# Recognition of a DUF2479 domain by a minibinder

The target is a DUF2479 domain-containing protein from Eubacteriales, possibly represented here by a single domain. Its binding site consists of a strand, the loop that follows it and a neighbouring helix.

Target sequence: MKINEIKALDYQTDGDLLTIPFAETSVEAVLALDSAVLTVKTDAGDPVEVLAGYALKTATVAAADPTSVTAVYTRAVDGTAAALDTISARLVESEKENKLLKAQVSAATERSDFIEDCIAEMAVQVYNDEV

Starting minibinder, 68 residues: GRLALDALRLIGVNYVEEERNPDAFAHVLTDEEMAEVERKDYIFIRVAGRPVLMVYDPDTEEVTFYVN

Modelled complex:
């Protein structure tokens, strides 16, 4: 999976703490990541979930393996954080529905194009028979 | 200190040294965390424009960056 364009092996929540084991990255990239909105994506780039209202607390790396960075974030416990969670969940669902609707529109367009081709073919045949 | 700087060189992080400022991080760490930090090698630096407290644990060979 990816979180905001950085490869992540997983993420885990425990109360107000969010732990993300990032991979194939650097401490600099993790420190530069804007964590106000963390978008969880599949490896193909499809959004799955949004984690909002987190601030980075720590980044830990083994000196011998500087590309594996474990980030721990804290979340403010207030009404704003709860509202952001609700909005985030609705956004993910809306994006999923939007992707489905686009696929449905594409399928409908292909059917319409096929019907138009059939109508054009029949019109040519009718024209030729009038002679 | 020196061990922390050696660890930074090993991991290849671009940093700028900052003056010692434990008060800037007092609200981020518990008293227990601060006591653990004092027993390890640490420095105050800036990475990617962020002031951080960098702590090196020579027993585990791990580096932890506490963010303000």
């Amino acid at each position: 999976m990816k979180i905001n364009e950085i490869k992540a092996l997983d993420y885990q929540t425990d109360g107000d703490l969010l732990t993300i084991p990032f991979a194939e990255t650097s401490v600099e990239a993790v420190l530069a990541l804007d964590s106000a909105v963390l978008t969880v994506k599949t490896d193909a780039g499809d959004p799955v979930e949004v984690l909002a209202g987190y601030a980075l607390k720590t980044a830990t790396v083994a000196a011998a393996d500087p590309t594996s960075v474990t980030a721990v974030y804290t979340r403010a416990v207030d009404g704003t954080a709860a509202a952001l969670d609700t909005i985030s969940a609705r956004l993910v669902e809306s994006e999923k529905e939007n992707k489905l609707l686009k696929a449905q529109v594409s399928a409908a367009t292909e059917r319409s194009d096929f019907i138009e081709d059939c109508i054009a073919e029949m019109a040519v045949q009718v024209y030729n028979d009038e002679v | 200190g020196r061990l922390a700087l050696d660890a930074l060189r090993l991991i290849g992080v671009n940093y700028v040294e900052e003056e010692r400022n434990p008060d800037a991080f007092a609200h981020v760490l518990t008293d227990e965390e601060m006591a653990e930090v004092e027993r390890k090698d640490y420095i105050f630096i800036r990475v990617a424009g962020r002031p951080v407290l960098m702590v090196y644990d020579p027993d585990t060979e791990e580096v932890t960056f506490y963010v303000n």

All structures and binding effects described here are computed, and would need experiments to confirm them.

The binder's third strand pairs with the target backbone between target Lys57 and Ala63. Its first helix meets the target loop, while other side chains approach target Val27, Glu28 and Leu31 on the helix. Residues belong to the binder unless labelled as the target's. Each design is built from, and compared with, the incumbent, the best design so far.

## The paired strand and its neighbours

V52T/E61G/V63A replaces Val52, which grazes target Leu31, and Glu61 and Val63, whose backbones hydrogen-bond to target Ala63 and Val61 respectively. Following these replacements, predicted binding is enhanced, and the design becomes the incumbent. The backbone bonds persist, while Ile11 gains contact with target Val61 and Val13 with target Glu28. Smaller strand side chains may let neighbouring parts of the binder settle closer.

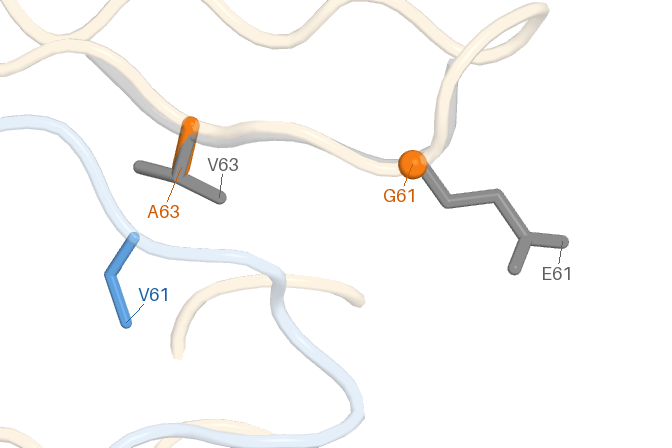
E61G/V63A beside target Val61, with old side chains in gray, new ones in orange and target residues in blue. Dashes in these pictures mark polar contacts in a single prediction; the discussion ignores those that don't recur across predictions.

E33D/V47K/G61H alters Glu33, salt-bridged to target Lys57; Val47, resting against target Glu28 and Leu31; and Gly61, paired with target Ala63. This variant's engagement likely fades sharply. Lys47 forms a salt bridge with target Glu28 but leaves target Leu31, the shorter Asp33 loses its bridge, and Asn14 loses a hydrogen bond to target Glu28. The new charge pair apparently cannot repay these losses.

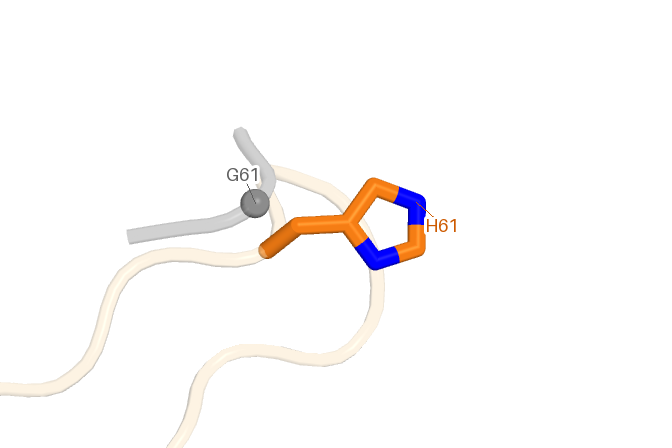
G61H, with no target residue near enough to be drawn.

L10M/N14T/V37L changes Leu10, against target Ala63; Asn14, hydrogen-bonded to target Glu28; and Val37, which has no lasting target contact. With these replacements, the modelled association seems to improve, and all three are carried forward. Met10 keeps the loop contact and Thr14 the hydrogen bonding, although the bridge from Glu33 to target Lys57 disappears. Threonine may offer the same polar recognition with less flexibility, but its contribution is not isolated.

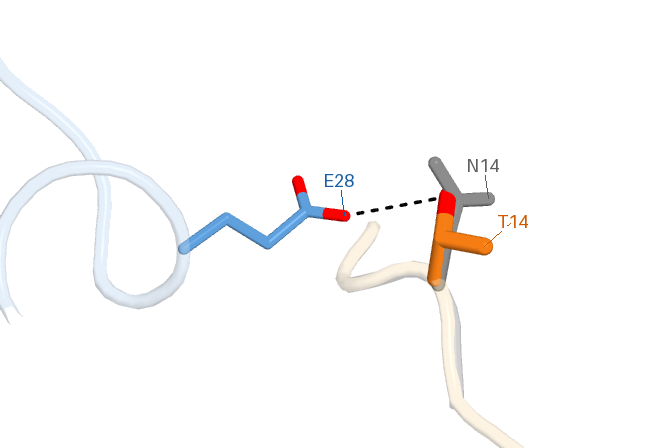
N14T beside target Glu28.

T52I/A63V replaces Thr52, at the edge of target Leu31, and Ala63, paired with target Val61. Following this change, predicted binding is reduced. The pairing survives, but Val47 slips from target Glu28 and Arg50 loses its packing against target Leu31. Added bulk may disturb the fit against the target helix.

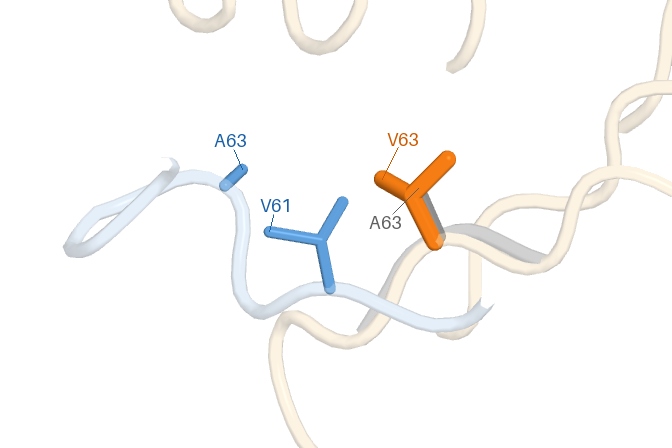
Binder A63V beside target Val61 and Ala63.

V47I/A63V combines the same strand replacement with an enlargement of Val47, which touches target Glu28 and Leu31. Engagement likely fades. The contacts are essentially unchanged and do not explain why, although Val63, shared with the previous design, falls under suspicion.

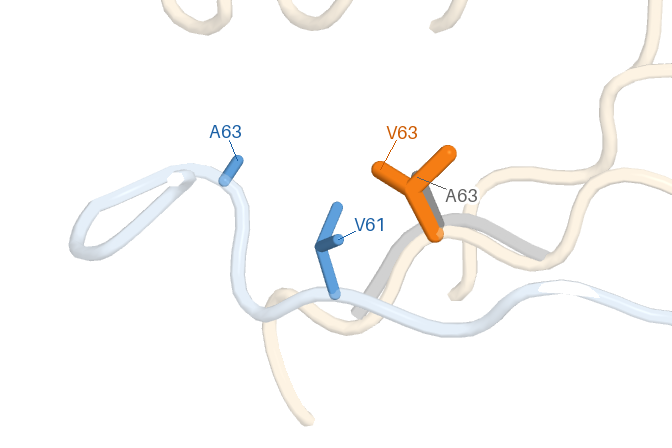
Binder A63V in the V47I/A63V design, with target Val61 and Ala63.

## The flanking contacts

M10L/R39G/I43L replaces Met10, against target Ala63, and two residues without steady target contacts. The computed association seems to deteriorate. Leu10 still reaches target Ala63, but despite gains elsewhere, Ile11 leaves target Pro66 and Phe65 loses packing against target Ala59. Glycine might also loosen the binder's third helix.

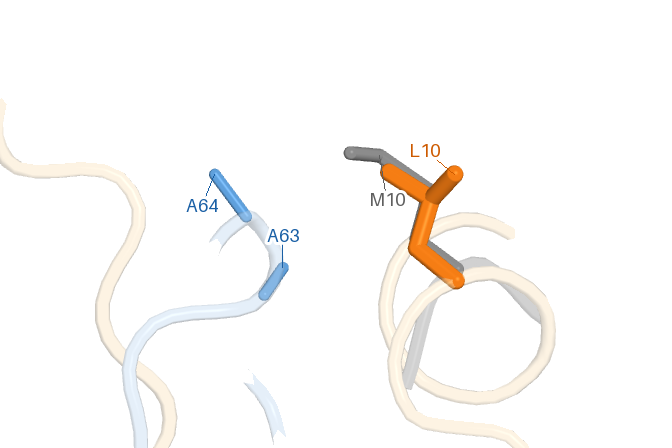
M10L beside target Ala63 and Ala64.

V47K/A63H/V67S changes Val47, on target Glu28 and Leu31; Ala63, opposite target Val61; and Val67, which touches target Leu56 and pairs with target Lys57. Following these replacements, predicted binding is greatly reduced. Lys47 again trades packing for a salt bridge. The backbone pairing holds, but Met10 and Ile11 lose target Ala63, perhaps because the bulky His63 displaces the first helix.

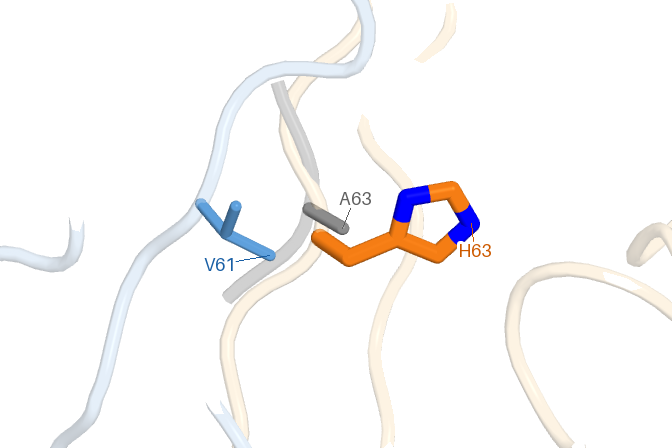
Binder A63H beside target Val61.

A7G/A63S/V67K alters Ala7, which brushes target Ala63, along with the backbone partners of target Val61 and Lys57. This variant's engagement likely fades markedly. Lys67 gives up its strand pairing and bonds to the backbone of target Leu31, which Arg50 ceases to do. Ala48 also loses target Leu31 and Ala32. The lysine may be competing for a site that Arg50 already serves.

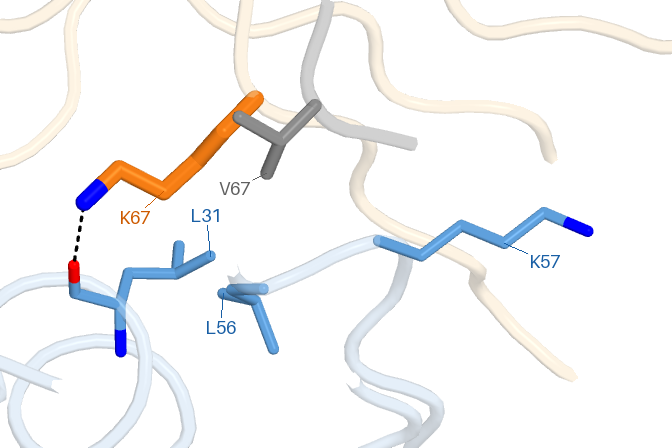
V67K among target Leu31, Leu56 and Lys57.

R50K/Y56R/E62A replaces Arg50, bonded to target Leu31; Tyr56, just reaching target Ala63; and Glu62, lying against target Thr60. The modelled association seems to deteriorate. Lys50 preserves the arginine's contacts, but Arg56 has no steady partner, Ala62 only skims the target, and Gly61 loses its backbone bond. That end of the paired strand may be fraying.

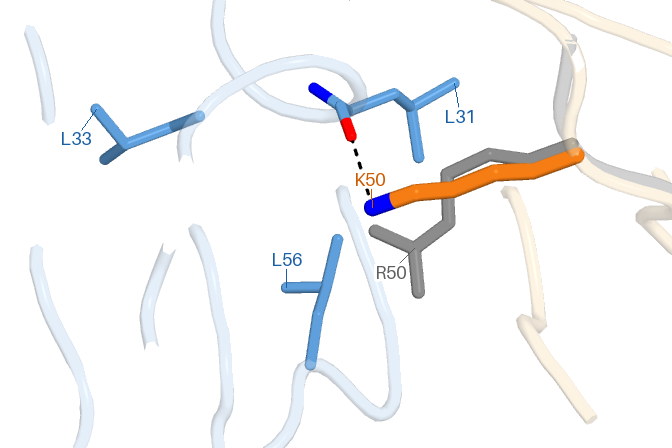
R50K near target Leu31, Leu33 and Leu56.

I11Q/V47A changes Ile11, nestled against target Val61, Ala63 and Pro66, and Val47, on target Glu28 and Leu31. Following these replacements, predicted binding is reduced. Gln11 touches target Val27 and Val61 but leaves the loop, and Ala47 scarcely reaches target Leu31. Both changes plausibly sacrifice hydrophobic burial.

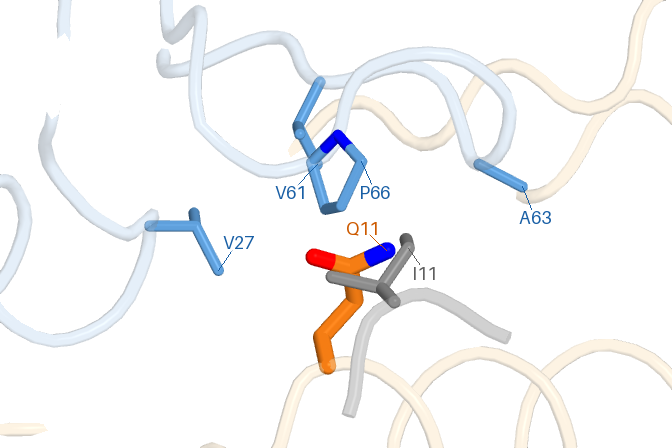
I11Q among target Val27, Val61, Ala63 and Pro66.

## The binder's helices and loops

L3F/P22L replaces residues in the first and second helices, neither in steady contact with the target. Engagement likely intensifies, and this design becomes the incumbent. Neither new residue makes a lasting contact; Thr52 gains packing against target Leu31, while Phe65 loses it against target Ala59. These shifts do not clearly explain the result, though removing a helical proline could steady the fold.

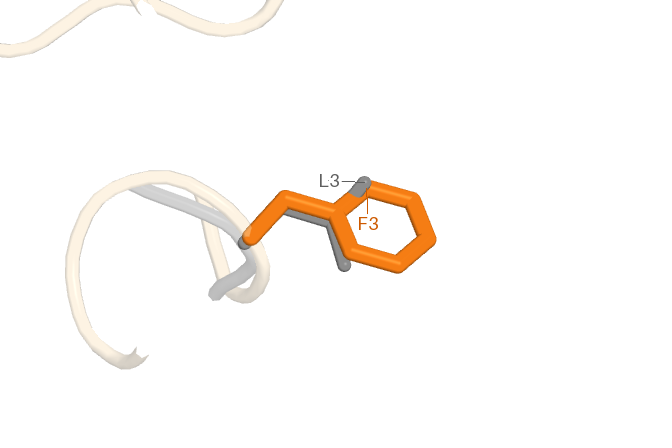
L3F, with no target residue close enough to show.

M10L/G12D/T14I alters Met10, on target Ala63, and Gly12 and Thr14, which respectively graze and hydrogen-bond to target Glu28. The computed association seems to deteriorate severely. Ile14 has no hydroxyl and loses contact, while Asp12 makes a backbone hydrogen bond to target Glu28 but brings a like charge close to it. Leu10 shifts onto target Val61 and Pro66 as Ile11 loses its hold there. Repulsion and lost polar anchoring may together shift the binder.

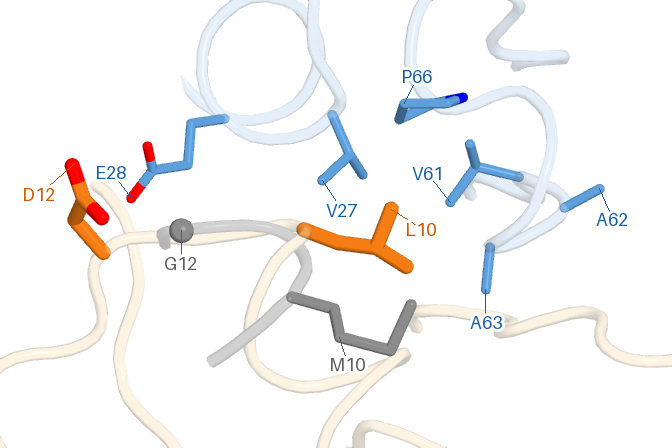
M10L/G12D, with the old binder laid onto the new pose, near target Val27, Glu28, Val61, Ala63 and Pro66.

T14R/V28Q replaces Thr14, bonded to target Glu28, and Val28, marginally touching target Lys57. Following this change, predicted binding is reduced. Gln28 stays peripheral. Arg14 lies against target Glu28 and keeps the backbone bond, but loses threonine's other hydrogen bond and forms no salt bridge. A short donor seems to suit this glutamate better than a long cation.

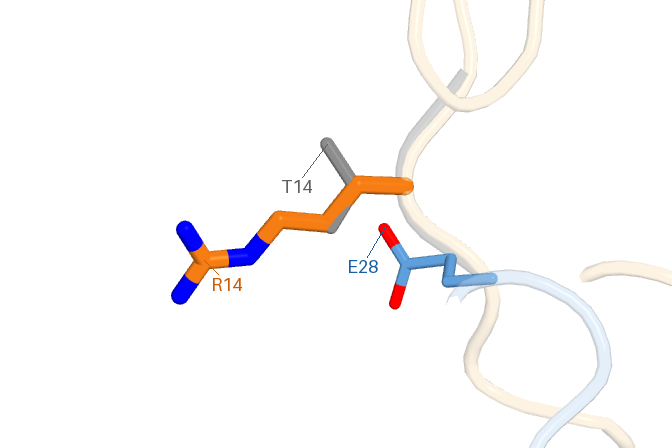
T14R beside target Glu28.

## Along the third strand

G12L/A48N/E62M changes Gly12, near target Glu28; Ala48, against target Leu31 and Ala32; and Glu62, on target Thr60. This variant's engagement likely fades. Leu12 adds little, Met62 moves to target Val61 and Ala62, Asn48 only brushes the helix, and Arg50 loses target Leu31. The larger, polar asparagine may fit poorly on that nonpolar patch.

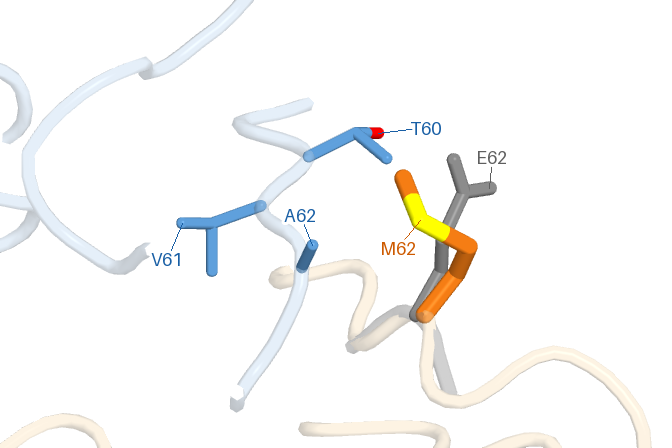
E62M beside target Thr60, Val61 and Ala62.

F65Y/V67W enlarges Phe65, which touches target Val27, and Val67, which touches target Leu56. The modelled association seems to deteriorate. Both keep their backbone bonds, Tyr65 adds packing against target Ala59, and Trp67 spreads onto target Leu31, Thr58 and Ala59. However, Ala48 loses the target helix and Val47 loses target Glu28, suggesting that the added bulk crowds out existing contacts.

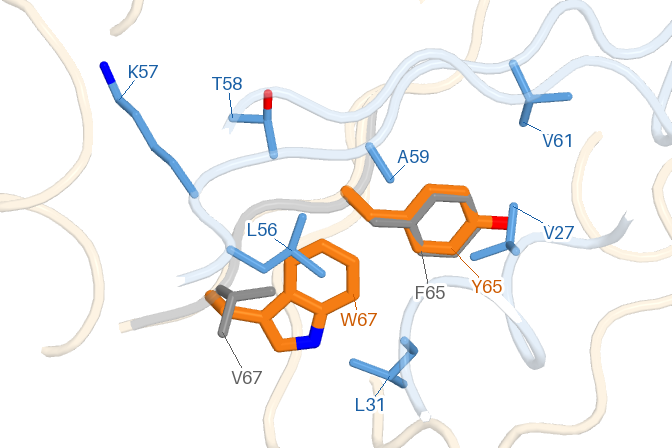
F65Y/V67W near target Val27, Leu31, Leu56, Thr58 and Ala59.

V28A/E62K replaces Val28, at the fringe of target Lys57, and Glu62, on target Thr60. Following these replacements, predicted binding is essentially unaltered, and the incumbent stays. Ala28 remains marginal, while Lys62 retains target Thr60 and adds target Ala62. Contact with that threonine may matter more than charge.

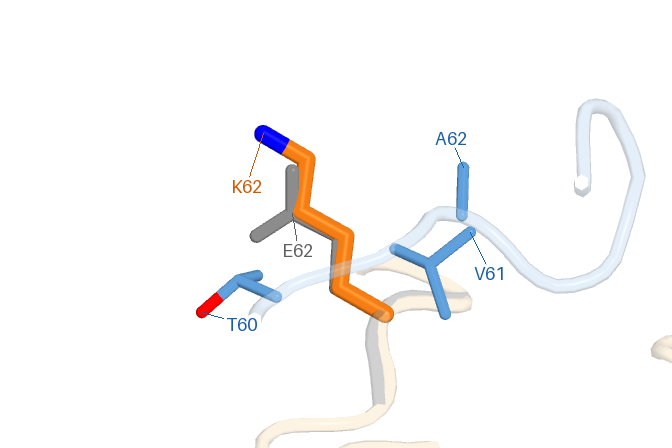
E62K beside target Thr60, Val61 and Ala62.

## The whole interface

The best design carries L3F/L10M/N14T/P22L/V37L/V52T/E61G/V63A. It is predicted to bind far better than the starting design, and its interface is modelled with confidence.

Final sequence: GRFALDALRMIGVTYVEEERNLDAFAHVLTDEEMAELERKDYIFIRVAGRPTLMVYDPDTGEATFYVN

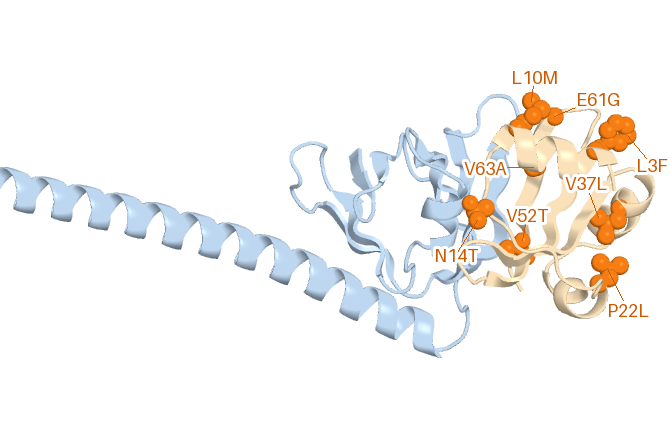
The final complex, with the target pale blue, the binder pale orange and side chains that differ from the start as orange spheres.

The predictions favor a strand that pairs through positions 61, 63, 65 and 67 with target Ala63, Val61, Ala59 and Lys57. Side-chain preferences are inferences, since the replacements come in groups. They point to Gly61, a small nonpolar Ala63, Phe65 and a compact Val67. Between these, Thr64 hydrogen-bonds to target Thr60, Tyr66 covers target Thr58, and position 62 accepts glutamate or lysine.

On one flank, the models favor hydrophobic Met10 and Ile11 against the target loop. On the other, they favor a short donor, Thr14, for target Glu28, with the modest nonpolar Val47 and Ala48 against target Leu31 and Arg50 bonding to its backbone. Away from the interface, Phe3 and Leu22 are favored as a pair. The predictions argue against an acid beside target Glu28, polar substitutes at positions 11, 47, 48 and 67, and extra bulk at positions 63 and 67.